# Tuning a nanobody against a Bacillota nucleotidyltransferase domain

The target is a nucleotidyltransferase domain-containing protein from Bacillota, possibly one domain of it: MNAQTNEIPQQYREDIDKALRILKAEGCTEVYLFGSLAEGRFNEGSDIDLAVKGCPKGKYYKIFGKLLMELNHSVDLIDLDRKNDFVRYIEQEGALLYVQ

The starting nanobody, numbered sequentially along its chain: QVQLQESGGGLVQAGGSLRLSCAASGSNIRVKIMGWYRQAPGKQRELVAHSASYGFTEYADSVKGRFTISRDNAKNTVYLQMNSLKPEDTAVYYCNAIIRRANGRIGEYWGQGTQVTVSS

Folding the sequences together gives this model.
Amino acid sequence: MNAQTNEIPQQYREDIDKALRILKAEGCTEVYLFGSLAEGRFNEGSDIDLAVKGCPKGKYYKIFGKLLMELNHSVDLIDLDRKNDFVRYIEQEGALLYVQ
Amino acid sequence: QVQLQESGGGLVQAGGSLRLSCAASGSNIRVKIMGWYRQAPGKQRELVAHSASYGFTEYADSVKGRFTISRDNAKNTVYLQMNSLKPEDTAVYYCNAIIRRANGRIGEYWGQGTQVTVSS
């Protein structure tokens, strides 16, 4: 994690580290945060909003399901390679914080 | 407790259409993923379609272009519109959901199943 992610509370950082291990083990090459954690608007109960590139095709729901079951915090996952309207929006707005 | 209730199955001729519904009930639940699996006699259960946040959907190759999954988040309900039905679509269709409960715990839930029979 880079220096900007060190401002995130410890229990969230532990879950983010676990998510990184899972995502890399599943073959994803790039991991980003978005949403309140990436923008420094953290509060108790915030979701961990993750975005990924380079994951094996067809694995989105397996990976998302695994994150949901294994992390302690609520998580959302978007696949930046799947180019839907939300992906185009968030890539244009630059609200992604590279994590690894 | 969280419960999933399917409806909309039945008998239809090949080429016809059906619309399945699955409603998740429970106090203060957040549905993260909802979808449909199916199981034909003597076969393993297989994915049909999933729906998740931010407009992400997934379909089995055998149903792409014929089936459409959609959600009504206000009702915690997922729909499967099945068009151009074929006899090989005959199966019991199961709703599946991954849901965050009010206590913050994540669980996986299954419906009881609804029979879809497509006659030639």
């Amino acid at each position: 994690m880079n220096a900007q992610t060190n401002e995130i509370p410890q229990q969230y950082r532990e879950d983010i580290d676990k998510a990184l291990r899972i995502l890399k083990a599943e073959g994803c090459t790039e991991v980003y945060l978005f949403g309140s954690l990436a923008e420094g608007r953290f509060n108790e109960g915030s979701d961990i909003d993750l975005a990924v590139k380079g994951c094996p095709k067809g694995k989105y729901y397996k990976i998302f399901g695994k994150l949901l079951m294994e992390l302690n915090h609520s998580v959302d996952l978007i696949d930046l390679d799947r180019k839907n309207d939300f992906v185009r929006y968030i890539e244009q707005e630059g609200a992604l914080l590279y994590v690894q | 407790q969280v419960q999933l209730q399917e409806s909309g199955g039945g008998l239809v001729q090949a080429g016809g259409s059906l619309r399945l519904s699955c409603a998740a009930s429970g106090s203060n639940i957040r549905v993260k993923i909802m979808g449909w699996y199916r199981q034909a006699p003597g076969k393993q259960r297989e994915l049909v379609a999933h729906s998740a946040s931010y407009g992400f959907t997934e379909y089995a190759d055998s149903v792409k272009g014929r089936f459409t999954i959609s959600r009504d988040n206000a009702k915690n309900t997922v729909y499967l519109q099945m068009n151009s039905l074929k006899p090989e679509d005959t199966a019991v269709y199961y709703c599946n959901a991954i849901i965050r409960r009010a206590n913050g715990r994540i669980g996986e839930y299954w419906g009881q199943g609804t029979q879809v029979t497509v006659s030639s």

Every structure and effect on binding here is a computational prediction rather than a measurement.

## H50N, A52G and I106L

Problem: In the binder's CDR2, H50 rests against target Y61, while A52 touches target Y61 and F64 and hydrogen-bonds to Y61 through its backbone. In CDR3, I106 meets target L68 and M69. Is the H50N, A52G, I106L variant predicted to bind more strongly?

Solution: No, it appears to bind far more weakly, and the model cannot place it reliably. Trimming side chains around target Y61 may cost packing, but no single substitution can be blamed. The starting design remains the current lead.

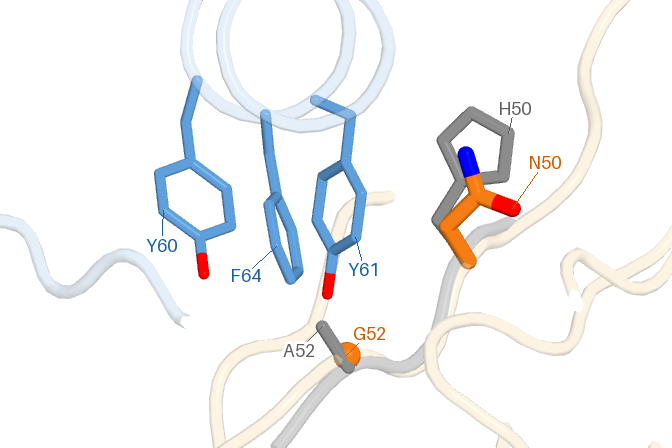
Binder A52G and H50N beside target Y60, Y61 and F64, with old side chains gray, new ones orange and target residues blue. Throughout, dashed lines are the polar contacts of just the one model drawn; only those that persist from model to model count as bonds in the text.

## A52T

Problem: Binder A52 sets its small methyl group against the rings of target Y61 and F64. Is A52T an upgrade?

Solution: No, a predicted downgrade. T52 also reaches target Y60 but gives up the backbone hydrogen bond to Y61. Elsewhere, contacts shuffle: binder Y54 replaces S53 in hydrogen-bonding to target D76 and leaves target F34. The branched threonine probably nudges the loop out of position.

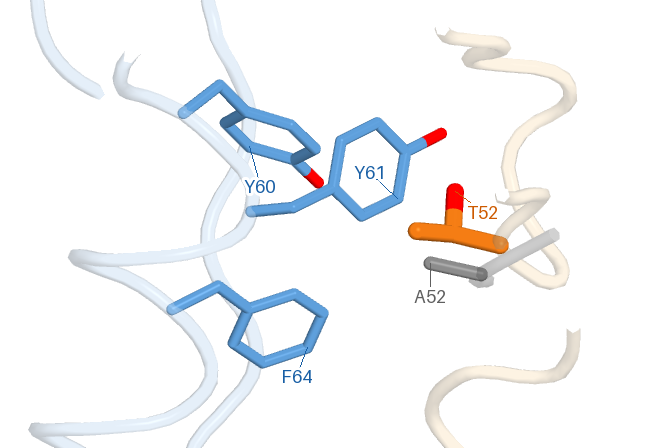
Binder A52T with target Y60, Y61 and F64.

## Y54F

Problem: Binder Y54, in CDR2, lies against target F34, D76, I78 and F86, and its backbone hydrogen-bonds to target N84. Is binding lost with Y54F?

Solution: No, it is predicted to be preserved, and the lead is unchanged. F54 keeps all those contacts, although binder S53 loses its hydrogen bond to target D76. The ring seems to do the work in this largely hydrophobic patch, with little help from the hydroxyl.

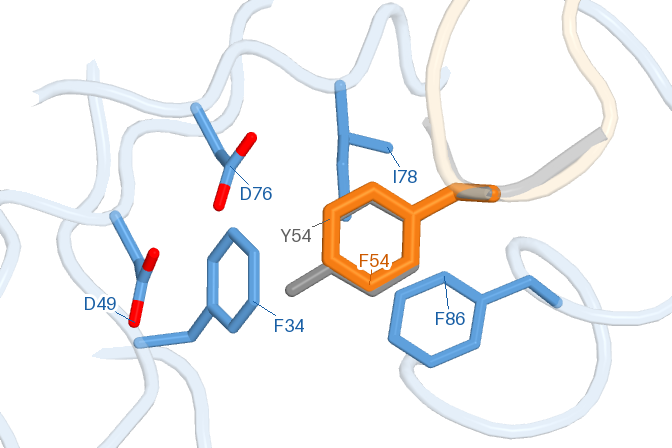
Binder Y54F with target F34, D49, D76, I78 and F86.

## I33N

Problem: Binder I33, in CDR1, nestles against Y61, F64 and L68 on a target helix. How does the I33N variant fare against the current lead?

Solution: It fares worse in the prediction. N33 retains only target F64, and binder I106 slips off target M69. A polar amide is probably a poor match for this greasy surface.

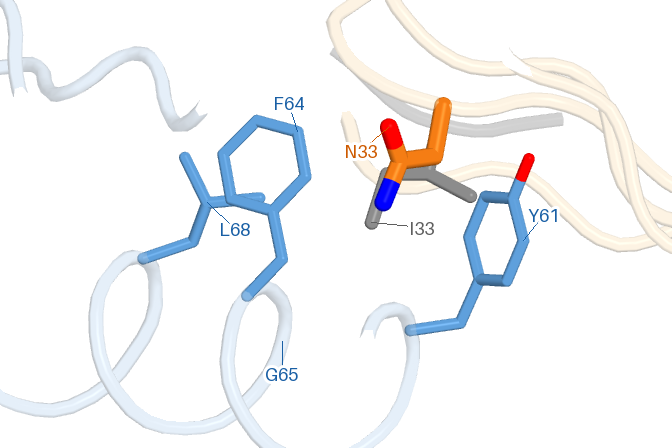
Binder I33N with target Y61, F64, G65 and L68.

## G55F

Problem: Binder G55, in CDR2, only grazes target N84. Where should the G55F variant rank against the current lead?

Solution: Below it in predicted binding. F55 likewise just brushes target N84, so the contacts don't explain the drop. Glycine allows backbone angles that other residues resist, and this loop may need them.

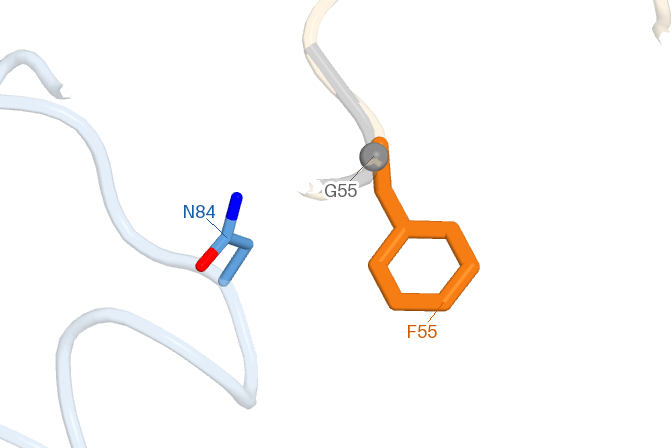
Binder G55F with target N84.

## F56L

Problem: Binder F56, in CDR2, sits among target Y60, I78, D79, N84 and V87, with a backbone hydrogen bond to target Y61. Is the F56L variant predicted to bind more strongly?

Solution: No, it appears much weaker, and no trustworthy complex emerges. Leucine is still hydrophobic, but probably cannot fill the space that a broad, flat ring occupies.

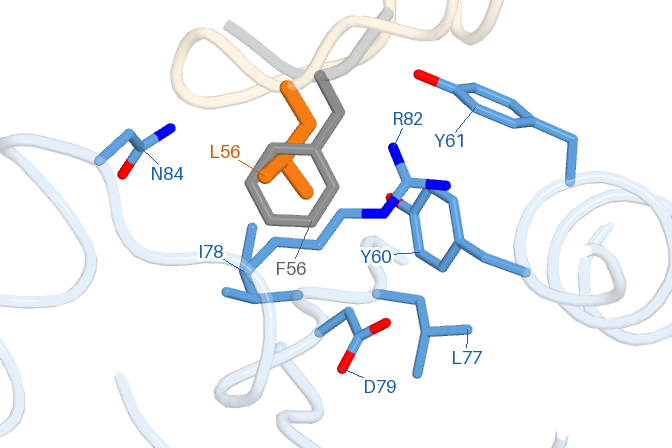
Binder F56L with target Y60, Y61, L77, I78, D79, R82 and N84.

## G55Y

Problem: Binder G55 has no side chain and makes only glancing contact with target N84. Is G55Y an upgrade?

Solution: No, a large predicted downgrade, with the binding position left uncertain. Together with G55F, this suggests that the loop tolerates bulk here poorly, although it is unclear why tyrosine does worse.

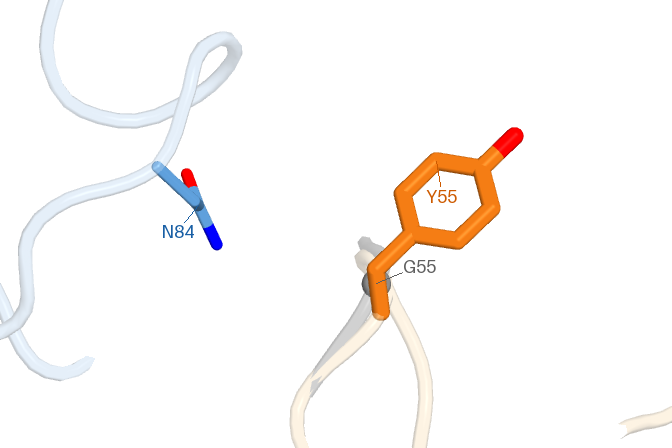
Binder G55Y with target N84.

## S53T

Problem: Binder S53, in CDR2, hydrogen-bonds to D76 on a target strand. Is binding lost with S53T?

Solution: No, it is expected to hold about steady, so the lead keeps serine. T53 makes the same hydrogen bond. Either hydroxyl can serve the carboxylate, and the extra methyl seems to matter little.

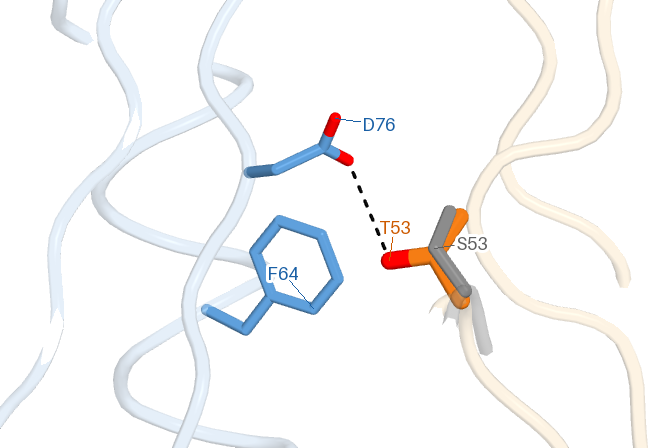
Binder S53T with target F64 and D76.

## R30K, E58T and I98S

Problem: Binder R30 in CDR1 forms a salt bridge with target D47, E58 in CDR2 leans on target Y61, and I98 in CDR3 skims target L68. How does the R30K, E58T, I98S variant fare?

Solution: Far worse in the prediction, with no dependable placement on the target. Lysine keeps the charge but has less reach than arginine, while threonine and serine offer less packing surface. Any of these could contribute.

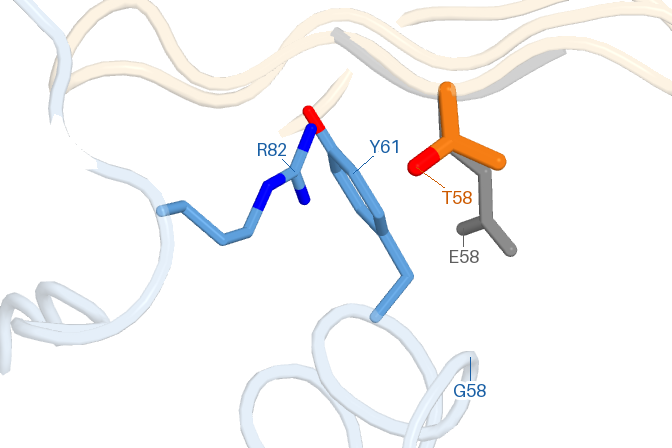
Binder E58T, laid onto the earlier design's pose, with target G58, Y61 and R82.

## I33R, S51R and A52S

Problem: Binder I33 contacts target Y61, F64 and L68, while A52 shares Y61 and F64. Binder S51, in CDR2, scarcely reaches target Y61. Where should the I33R, S51R, A52S variant rank?

Solution: Far below the current lead in predicted binding, and its pose is unresolved. Crowding charged and polar groups near a hydrophobic helix face is a plausible cause, though the individual effects cannot be separated.

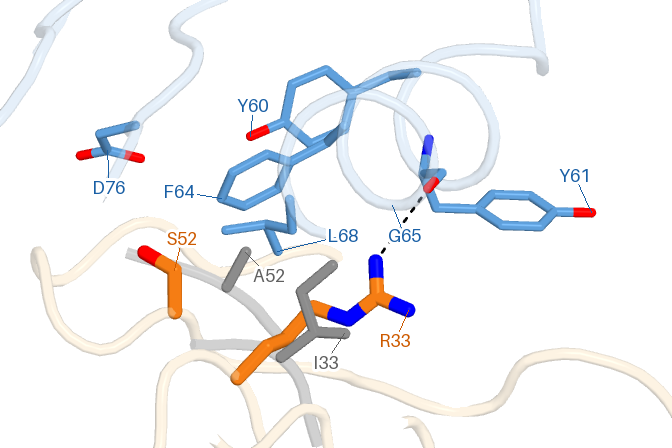
Binder I33R and A52S with target Y60, Y61, F64, G65, L68 and D76.

## S51T, G55A and T57R

Problem: In the binder's CDR2, S51 and G55 lightly brush target Y61 and N84, respectively, and the backbone of T57 hydrogen-bonds to target R82. Is the S51T, G55A, T57R variant predicted to bind more strongly?

Solution: No, it appears far weaker and yields no convincing complex. Losing the glycine may strain the loop, or the new arginine may repel target R82, but this variant isolates neither effect.

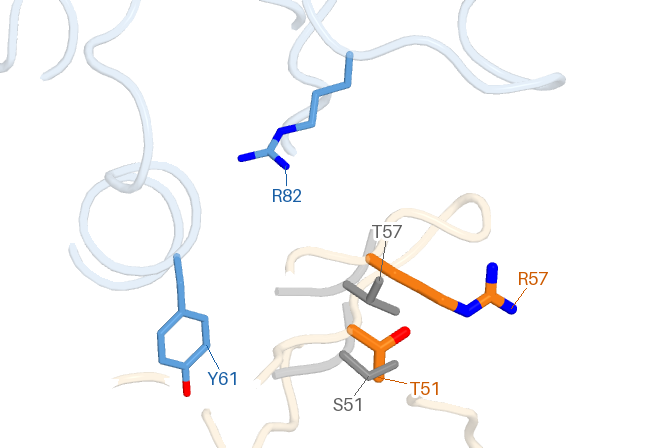
Binder T57R and S51T with target Y61 and R82.

## G104V

Problem: Binder G104, in CDR3, has no consistent contact with the target. Is G104V an upgrade?

Solution: Yes, a predicted upgrade, and it becomes the current lead. V104 makes no lasting contact either, so its contacts don't explain the gain. Valine may restrict the loop to a more useful shape.

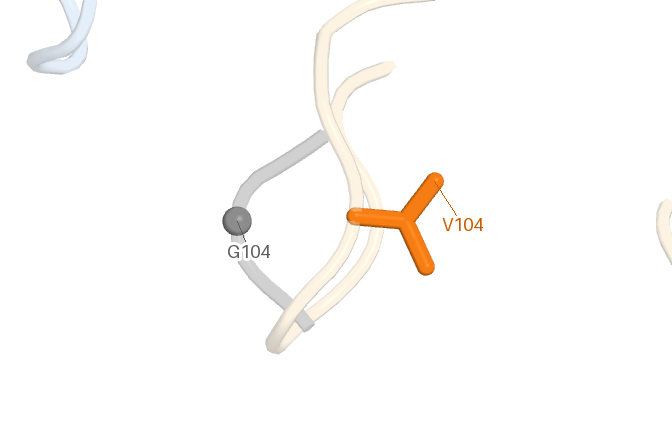
Binder G104V, with the old binder laid onto the new pose and no target residue close enough to draw.

## I33L

Problem: In the G104V lead, binder I33 still rests on target Y61, F64 and L68. Is binding lost with I33L?

Solution: Yes, predicted binding declines, and the lead keeps isoleucine. L33 touches the same residues, but binder R100 in CDR3 loses its hydrogen bond to the target N72 backbone and its contact with target H73. With these neighbors, leucine's different branching may displace CDR3.

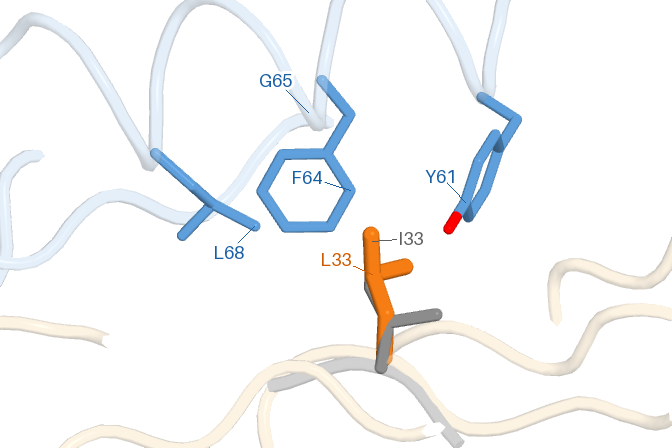
Binder I33L with target Y61, F64, G65 and L68.

## F56Y

Problem: Binder F56 now lies against target Y60, I78, D79 and R82, and its backbone hydrogen-bonds to target Y61. How does the F56Y variant fare?

Solution: It fares worse in the model. Y56 keeps most contacts but trades packing against target D79 for a hydrogen bond to that residue's backbone. The new bond may not repay the cost of fitting a hydroxyl into a snug site.

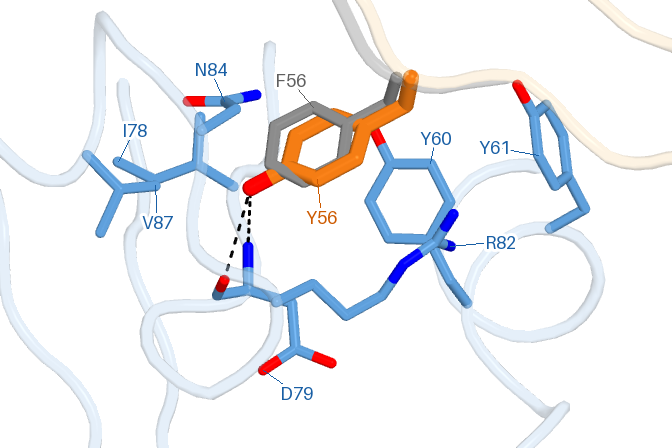
Binder F56Y with target Y60, Y61, I78, D79, R82, N84 and V87.

## F56L with V104 present

Problem: The current lead carries V104, and its F56 ring contacts target Y60, I78, D79 and R82. Where should F56L rank on this background?

Solution: Far below the lead in predicted binding, again without a reliable pose. The repeat strengthens the inference that this site needs phenylalanine's shape as well as its hydrophobicity.

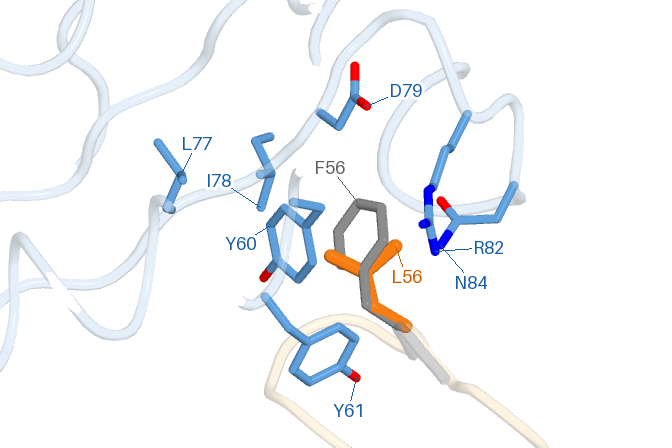
Binder F56L with target Y60, Y61, L77, I78, D79, R82 and N84.

## I33L, M34W and I98F

Problem: Binder I33 touches target Y61, F64 and L68, its CDR1 neighbor M34 makes no regular contact, and I98 just reaches target L68 and M69. Is the I33L, M34W, I98F variant predicted to bind more strongly?

Solution: Yes, it appears stronger, and all three substitutions join V104 in the lead. L33 keeps isoleucine's partners, W34 grazes target Y61, and F98 spreads across target Y61, G65, L68 and M69. Binder Y37 and L47 now touch target Y61, and the backbone of binder G35 hydrogen-bonds to it, although binder R100 again lets go of target N72 and H73.

Target G65 has no side chain, which plausibly leaves room for a ring on the helix. Since I33L alone is unfavorable, the gain probably involves W34, F98 or the combination.

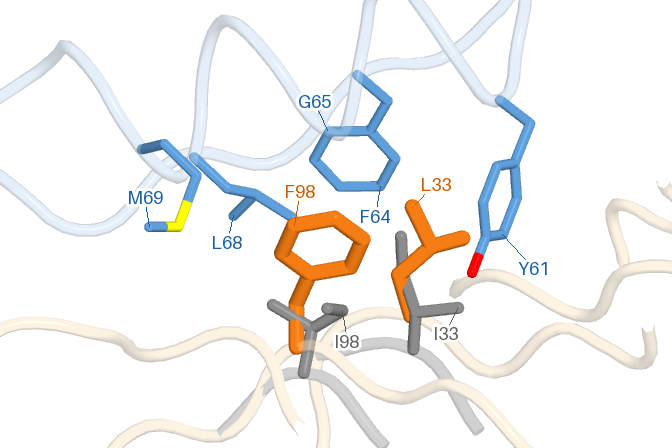
Binder I33L and I98F with target Y61, F64, G65, L68 and M69.

## I106A

Problem: Binder I106 presses its branched side chain against target L68 and M69. Is I106A an upgrade?

Solution: Yes, a predicted upgrade, and the lead adopts it. A106 leaves target M69 but still touches L68 and forms a backbone-to-backbone hydrogen bond with it. Binder R100 regains the target N72 backbone, binder R30 hydrogen-bonds to target S74, and binder E58 meets target R82. The smaller side chain probably lets CDR3 settle closer.

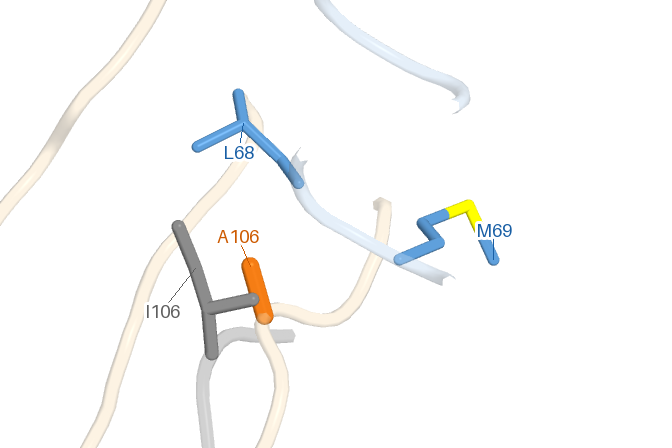
Binder I106A with target L68 and M69.

## R100Y

Problem: Binder R100 hydrogen-bonds to the backbone of target N72 and lies along H73 and S74 in the same loop. Is binding lost with R100Y?

Solution: No, it is predicted to be preserved, so the lead keeps arginine. Y100 touches target L68 and S74 and hydrogen-bonds to the target V75 backbone. Binder K32 loses its hydrogen bond to target S74 but gains packing against target F64 and D76. The exchanges seem to cancel out.

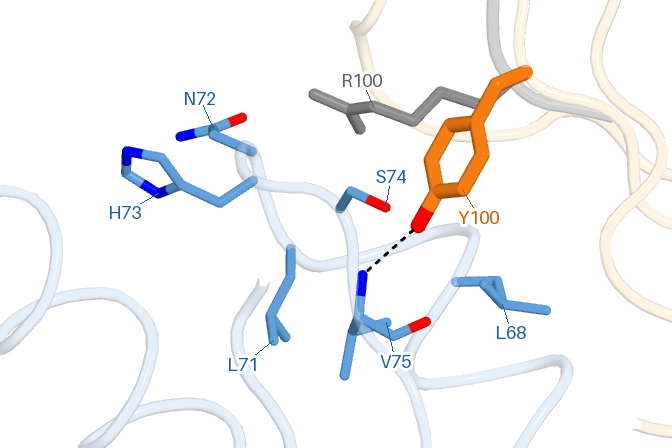
Binder R100Y with target L68, L71, N72, H73, S74 and V75.

## The final design

The best design carries I33L, M34W, I98F, G104V and I106A. It has a confidently modelled interface and is predicted to bind far better than the start.

Its sequence: QVQLQESGGGLVQAGGSLRLSCAASGSNIRVKLWGWYRQAPGKQRELVAHSASYGFTEYADSVKGRFTISRDNAKNTVYLQMNSLKPEDTAVYYCNAFIRRANVRAGEYWGQGTQVTVSS

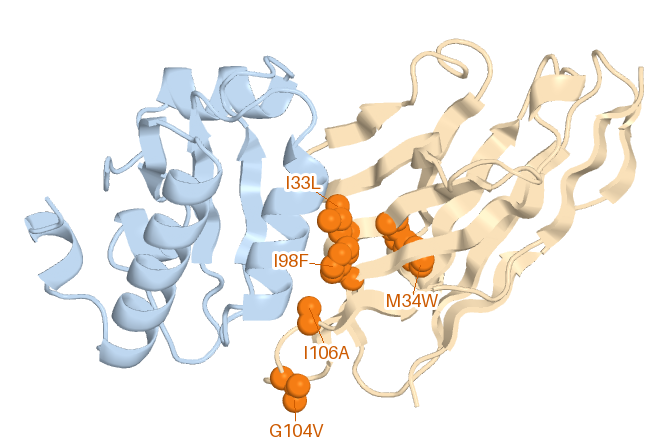
The whole final complex, with the target pale blue, the binder pale orange and side chains that differ from the start as orange spheres.

## What this target wants

The predictions favor hydrophobic cover over target Y61, F64, G65, L68 and M69. Binder L33 and F98 supply much of it, flanked by Y37, H50 and a small A52. Position 33 suits an aliphatic residue, with leucine favorable only alongside W34 and F98. In CDR3, the model prefers alanine to isoleucine at 106 and valine to glycine at 104.

The patch around target I78 favors rings: tyrosine or phenylalanine at binder 54, and phenylalanine at 56, with glycine between them.

Polar contacts complete the modelled interface. Binder R30, K32 and E58 form salt bridges with target D47, D76 and R82, respectively, though none is tested alone. Binder 53 accepts serine or threonine facing target D76, and binder 100 accepts arginine or tyrosine beside target S74.

The predictions argue against a polar residue at binder 33, threonine at 52, bulk at 55, and leucine or tyrosine at 56.